User: The target is the addiction module toxin RelE from Hyphomicrobiales: MVALHRTRRFDKRVAALGSEERTRALKSLKQFLADPRHPSLHFEKLSGSDYRTIRVDMNFRIVMLQNFDGSFDLIDVDSHSTIYNKYG
The starting nanobody is: EVQLVESGGGVVQPGGSLRLSCAASGSTRGVQALAWYRQAPGKQRELVALIKVDGSIDSADSVKGRFTISRVNAKDTVYLQMNSLRPEDTALYYCYMWKYEDGSKVDYWGQGTLVTVSS

Backbone model:
Amino acid sequence: MVALHRTRRFDKRVAALGSEERTRALKSLKQFLADPRHPSLHFEKLSGSDYRTIRVDMNFRIVMLQNFDGSFDLIDVDSHSTIYNKYG
Amino acid sequence: EVQLVESGGGVVQPGGSLRLSCAASGSTRGVQALAWYRQAPGKQRELVALIKVDGSIDSADSVKGRFTISRVNAKDTVYLQMNSLRPEDTALYYCYMWKYEDGSKVDYWGQGTLVTVSS
Repeated sequence: MVALHRTRRFDKRVAALGSEERTRALKSLKQFLADPRHPSLHFEKLSGSDYRTIRVDMNFRIVMLQNFDGSFDLIDVDSHSTIYNKYG
Repeated sequence: EVQLVESGGGVVQPGGSLRLSCAASGSTRGVQALAWYRQAPGKQRELVALIKVDGSIDSADSVKGRFTISRVNAKDTVYLQMNSLRPEDTALYYCYMWKYEDGSKVDYWGQGTLVTVSS
């Protein structure tokens, strides 16, 4: 089972989302825990970086960082374009 | 904050072997790479071998086939197995780690362990 570690930044970003986006973000995290390879997640490495992302919806992504023990840190949630600029 | 402590250096004859160890203390969450570097007198520090969080490994051409980097999952320890040692491998060997701390890349270096290859 995949372990997830929340960060203070991630928690603040989730709290700042609109209610629909927050619900979708939590749904994506539940799906990731159940099956990280589920096609709807589009779990992939962000080009040119060490960060990984999963899809929340058309616009939003969750940013993750892999640890050597196989766990993931939840780093950020933001629009696709903003994430590409911040982390890409 | 992380501290890196190397061990296993020493004096060895050409053709001999040594195994270097590097122990990390402190938080190792967010670590993306572990590596060994070396610096011979009067030369620049150079990468010897690197292992990334995804398991990929990179090694300098000069040590390929002779040196192997590895780590043990249950321990915060990285190893360098050095075989077929040559006089030109004589150097101070440094453990290196980089990780993310609050979204920024941070480097940690050990103090080094001396390897001398001579007859």
Where do they meet?

Expert: Around the target's Leu65 to Phe68, with Asp50, Tyr51 and Asp73 also involved. Numbering each chain sequentially, the binder's Val31, Leu34, Val53 and Arg71 gather around target Phe68, while its Trp98 and Tyr100 meet target Asp50. All structures and outcomes here are model predictions, and experiments might disagree.

User: With the best design so far as our template, does changing binder Gly30 to Lys raise, lower or preserve predicted binding?

Expert: It raises it. This CDR1 position keeps its backbone hydrogen bond to target Asn67, and the new side chain lies against target Leu65 and Asp73, probably filling space that glycine leaves empty. This variant becomes the template.

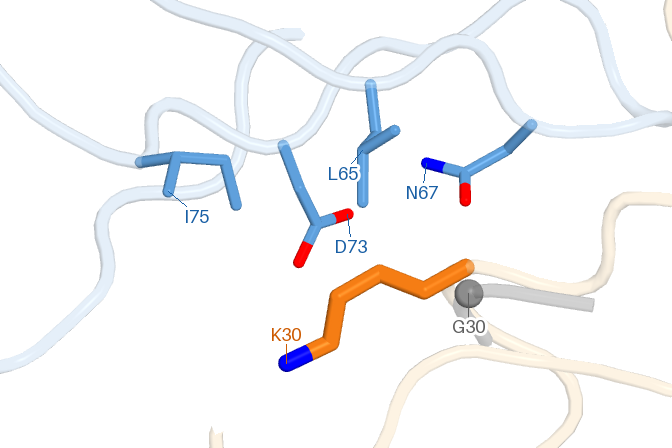
Gly30 to Lys beside target Leu65, Asn67 and Asp73, with the old side chain gray, the new one orange and target residues blue. Only one of the repeated predictions is pictured each time, with dashes for its possible hydrogen bonds; the text goes by what most predictions agree on, which may be fewer bonds.

User: Evaluate Gln32 to Lys, Val53 to Ser and Gly103 to Ile together: better, worse or equivalent?

Expert: A worse predicted binder. In CDR3, Ile103 reaches target Arg9 and Tyr87, and two salt bridges appear elsewhere. However, Lys32 drops glutamine's hydrogen bond to target Gln66, Ser53 in CDR2 packs less widely than valine, and Lys30 loses its contacts. No single change can be blamed.

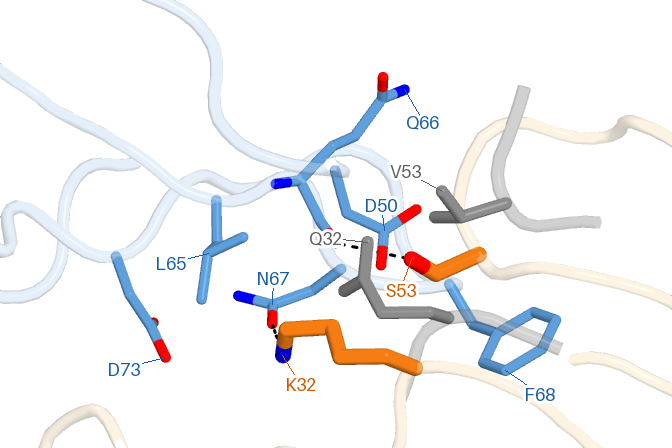
Gln32 to Lys and Val53 to Ser near target Leu65 to Phe68.

User: Good or bad for binding: Arg29 to His?

Expert: Bad, by prediction. This CDR1 residue still touches target His5, but its salt bridge to target Asp73 becomes a hydrogen bond. Mostly uncharged histidine may be a poorer partner for that acid.

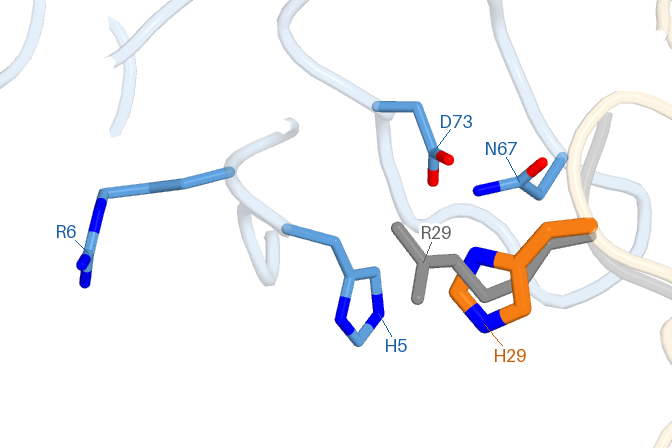
Arg29 to His near target His5 and Asp73.

User: Would Arg29 to Asn, Trp98 to Tyr and Ser104 to Glu bind any differently from the template?

Expert: Yes, more strongly in the model. Asn29 leaves target His5 and Asp73 to hydrogen-bond with target Phe68 and Asp69, while Lys30 trades its earlier contacts for the Asp73 salt bridge. Tyr98 adds a hydrogen bond to target Asp50, and binder Asp54 pairs with target Arg52. Position 104 has no lasting contact either way. The credit cannot be divided, and all three enter the template.

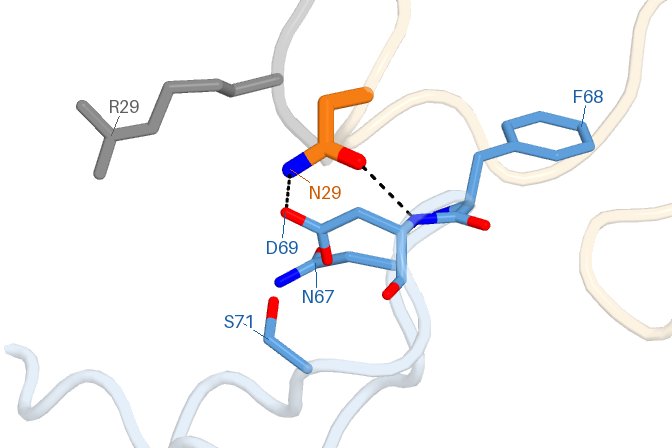
Arg29 to Asn near target Phe68 and Asp69, with the old binder overlaid on the new pose.

User: Do Asn29 to Leu, Val31 to Ile and Tyr98 to Glu raise, lower or preserve binding?

Expert: They lower predicted binding sharply. Leu29 loses asparagine's hydrogen bonds, and Glu98 puts a negative charge beside target Asp50, so either could be costly. Ile31 meets target Phe68 as valine does.

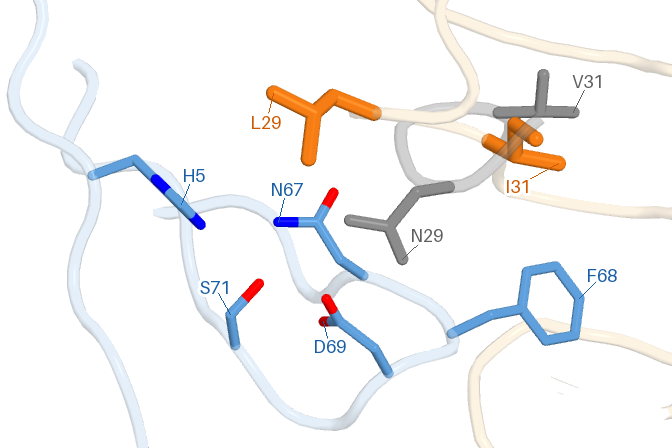
Asn29 to Leu and Val31 to Ile near target Asn67, Phe68 and Asp69.

User: Better, worse or equivalent: Asn29 to Gly, Tyr98 to Phe and Gly103 to Ala?

Expert: A far worse predicted binder, with no reliable pose to inspect. The variant removes the amide and hydroxyl that can bond to target Asp69 and Asp50, a possible but unproven cause.

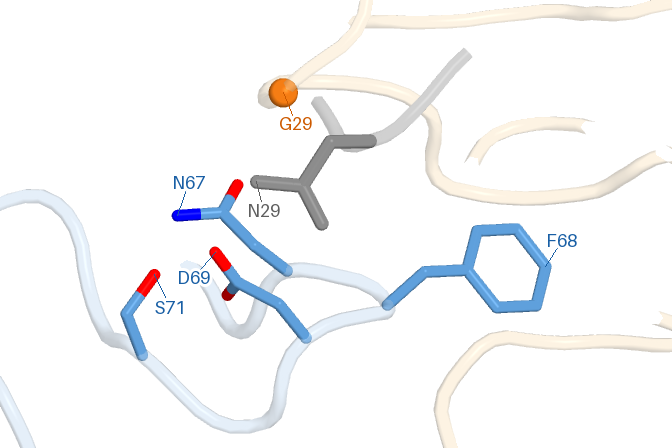
Asn29 to Gly near target Phe68 and Asp69.

User: Are Val31 to Ile, Gln32 to Met and Tyr100 to Pro good or bad for binding?

Expert: Very bad in the prediction, which cannot place the binder confidently. In the template, Tyr100 hydrogen-bonds to target Asp50 and rests against target Tyr51 and Leu65. Proline lacks that reach, and methionine lacks Gln32's amide, but their effects are not separable.

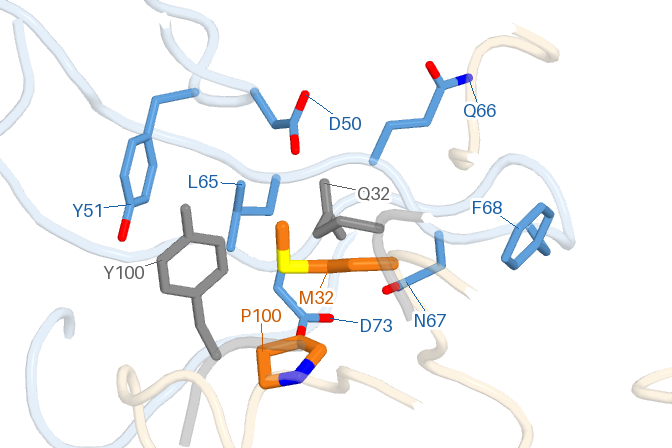
Gln32 to Met and Tyr100 to Pro near target Asp50, Tyr51, Leu65 and Gln66.

User: Would Thr28 to Val make any difference?

Expert: Essentially none to predicted binding. These similarly sized residues both only graze target Phe68 from CDR1. The template keeps threonine.

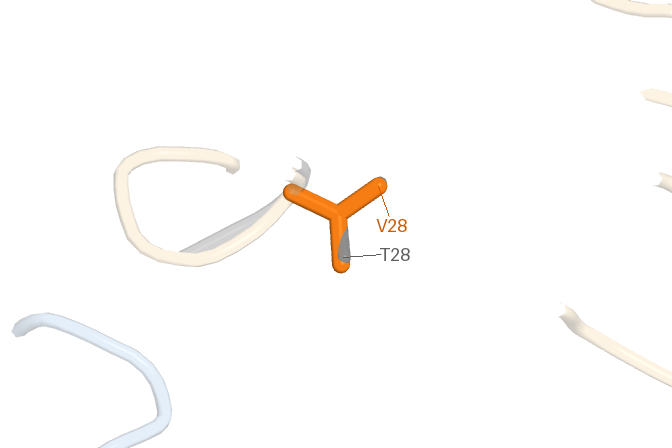
Thr28 to Val, with no target residue close enough to show.

User: Indicate whether Thr28 to Phe, Asp54 to Asn and Asp102 to Gln raise, lower or preserve binding.

Expert: They are predicted to lower it. Neutral Asn54 loses the salt bridge to target Arg52, a plausible cost. Gln102 loses a faint contact with target Arg9, and Phe28 still only brushes target Phe68.

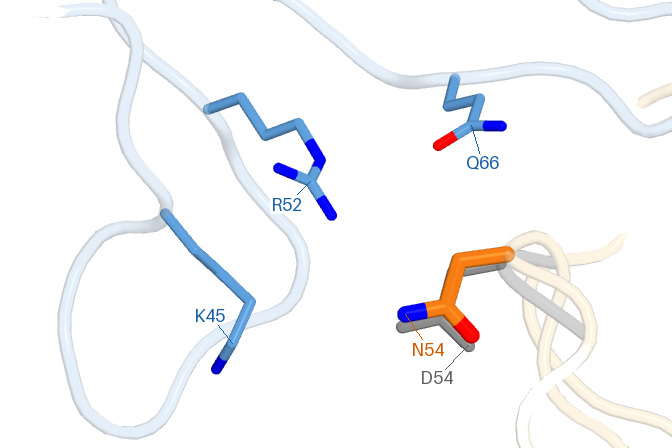
Asp54 to Asn near target Lys45, Arg52 and Gln66.

User: Evaluate Gln32 to Met, Tyr98 to Arg and Asp102 to Ile.

Expert: A much worse predicted binder, without a trustworthy pose. Arginine might seem suited to target Asp50, but this combination gives up both Tyr98's ring and Gln32's amide, which sit against that acid. The cause remains open.

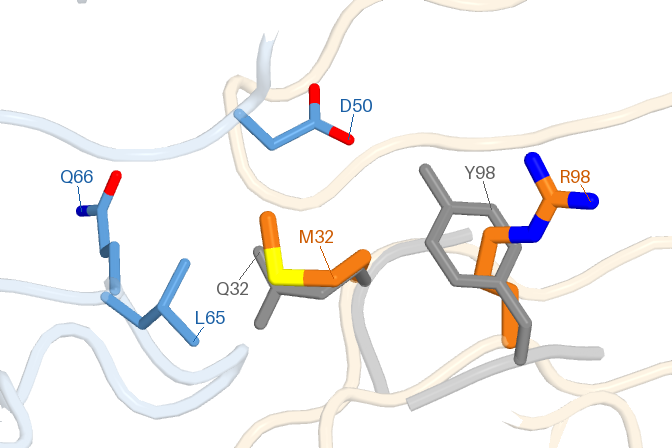
Gln32 to Met and Tyr98 to Arg near target Asp50, Leu65 and Gln66.

User: Good or bad: Lys30 to Arg, Lys52 to Arg and Val53 to Asn?

Expert: Very bad for predicted binding. Arg30 keeps the bridge to target Asp73, and binder Arg52 keeps a like charge near target Lys45. Asn53 bonds to the backbone of target Gln66 but stops packing against target Asn67, while Asn29 loses its backbone bonds. These shifts only partly explain so large a drop.

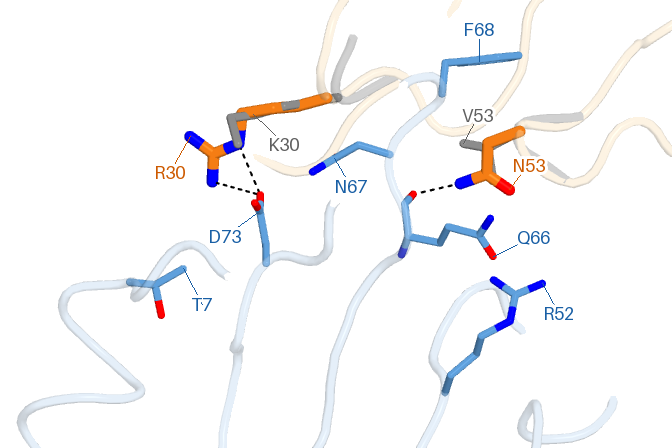
Val53 to Asn and Lys30 to Arg near target Gln66 to Phe68 and Asp73.

User: Would Val53 to Phe alone bind any differently?

Expert: Yes, far more weakly in the model, and no convincing pose emerges. Valine nestles against target Gln66, Asn67 and Phe68, where a ring is probably too bulky.

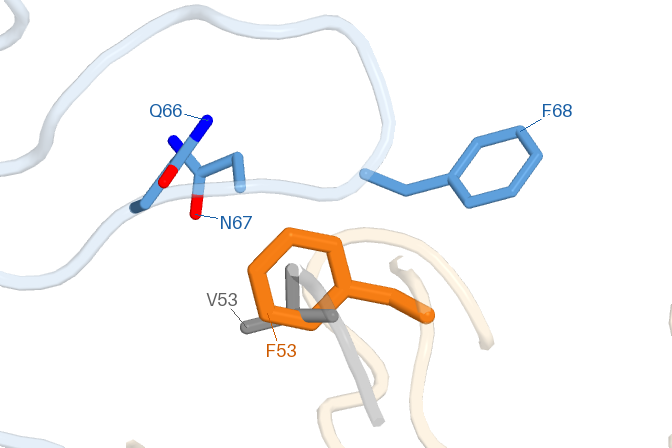
Val53 to Phe near target Gln66, Asn67 and Phe68.

User: Does Asn29 to Tyr raise, lower or preserve binding?

Expert: It lowers predicted binding. Tyrosine lies against target Asn67 and Asp69 and keeps the backbone-to-backbone bond with target Phe68, but loses asparagine's other hydrogen bonds. A new bridge from binder Lys52 to target Asp50 apparently does not compensate.

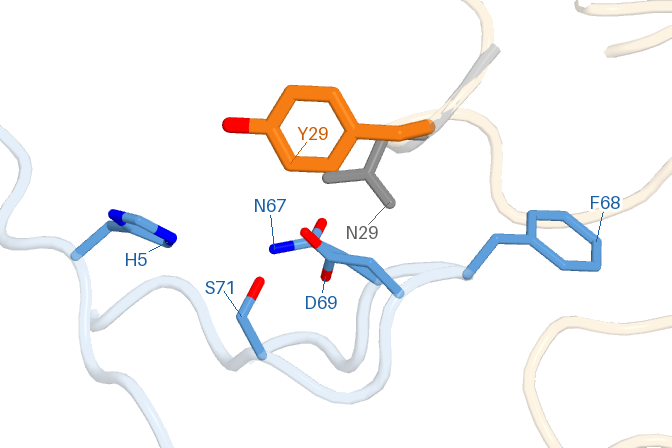
Asn29 to Tyr near target Asn67, Phe68 and Asp69.

User: Better, worse or equivalent: Asn29 to Arg, Lys30 to Ile and Tyr98 to Asp?

Expert: Far worse, as predicted binders go. Arg29 returns to target His5 and takes over the Asp73 bridge, while Ile30 packs against target Leu65. Asp98 loses hold of target Asp50, perhaps through repulsion, and Asp54's bridge disappears too.

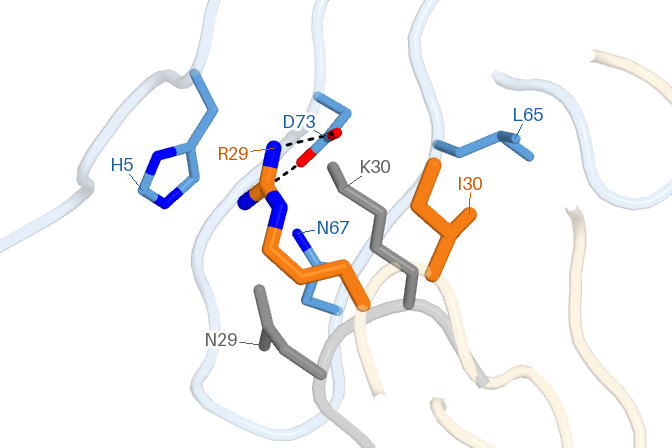
Asn29 to Arg and Lys30 to Ile near target His5, Leu65 and Asp73, with the old binder overlaid on the new pose.

User: Good or bad for binding: Gly103 to Ile alone?

Expert: Good, the model predicts. Glycine only skims target Tyr51, whereas isoleucine settles against target Arg9 and Tyr87, probably burying more nonpolar surface. Lys30 regains its earlier contacts, although Asn29 loses its backbone bonds. This becomes the template, and suggests that the earlier variant with Ile103 suffers from its changes at 32 or 53.

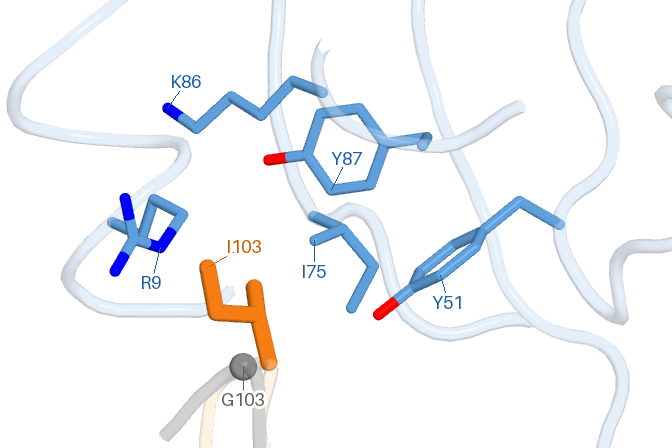
Gly103 to Ile near target Arg9, Tyr51 and Tyr87.

User: Would reverting Lys30 to Gly make any difference?

Expert: Yes, modelled binding is weaker. The backbone bond to target Asn67 survives, but packing against target Leu65 and Asp73 vanishes, again suggesting that the side chain matters.

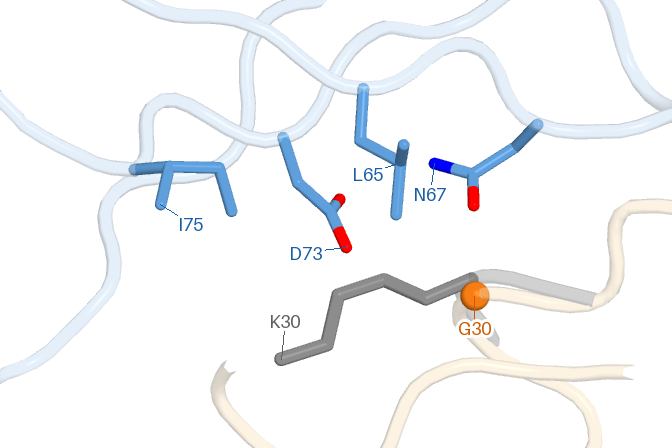
Lys30 to Gly near target Leu65, Asn67 and Asp73.

User: Which design is best overall?

Expert: The current template, carrying Asn29, Lys30, Tyr98, Ile103 and Glu104. It has a confidently modelled interface and far better predicted binding than the start.
Its sequence is: EVQLVESGGGVVQPGGSLRLSCAASGSTNKVQALAWYRQAPGKQRELVALIKVDGSIDSADSVKGRFTISRVNAKDTVYLQMNSLRPEDTALYYCYMYKYEDIEKVDYWGQGTLVTVSS

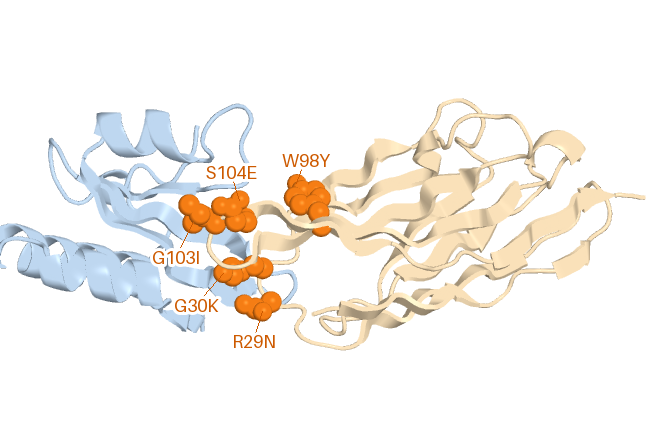
The final complex, with the target pale blue, the binder pale orange and side chains that differ from the start as orange spheres.

User: What does this target want from a binder?

Expert: The predictions favor a nonpolar cradle for target Phe68, including binder Val31, Leu34 and a compact Val53. Single changes support Lys30's long side chain against target Leu65 and Asp73, and hydrophobic Ile103 against target Arg9 and Tyr87, with Asp102 pairing with that arginine. Around target Asp50 they favor the hydrogen-bonding groups of Gln32, Tyr98 and Tyr100, though that evidence comes from combined changes. Asn29 beats tyrosine but is not a main contact in the final pose. They argue against bulk at 53, glycine at 30 and, less certainly, charge at 98 or proline at 100.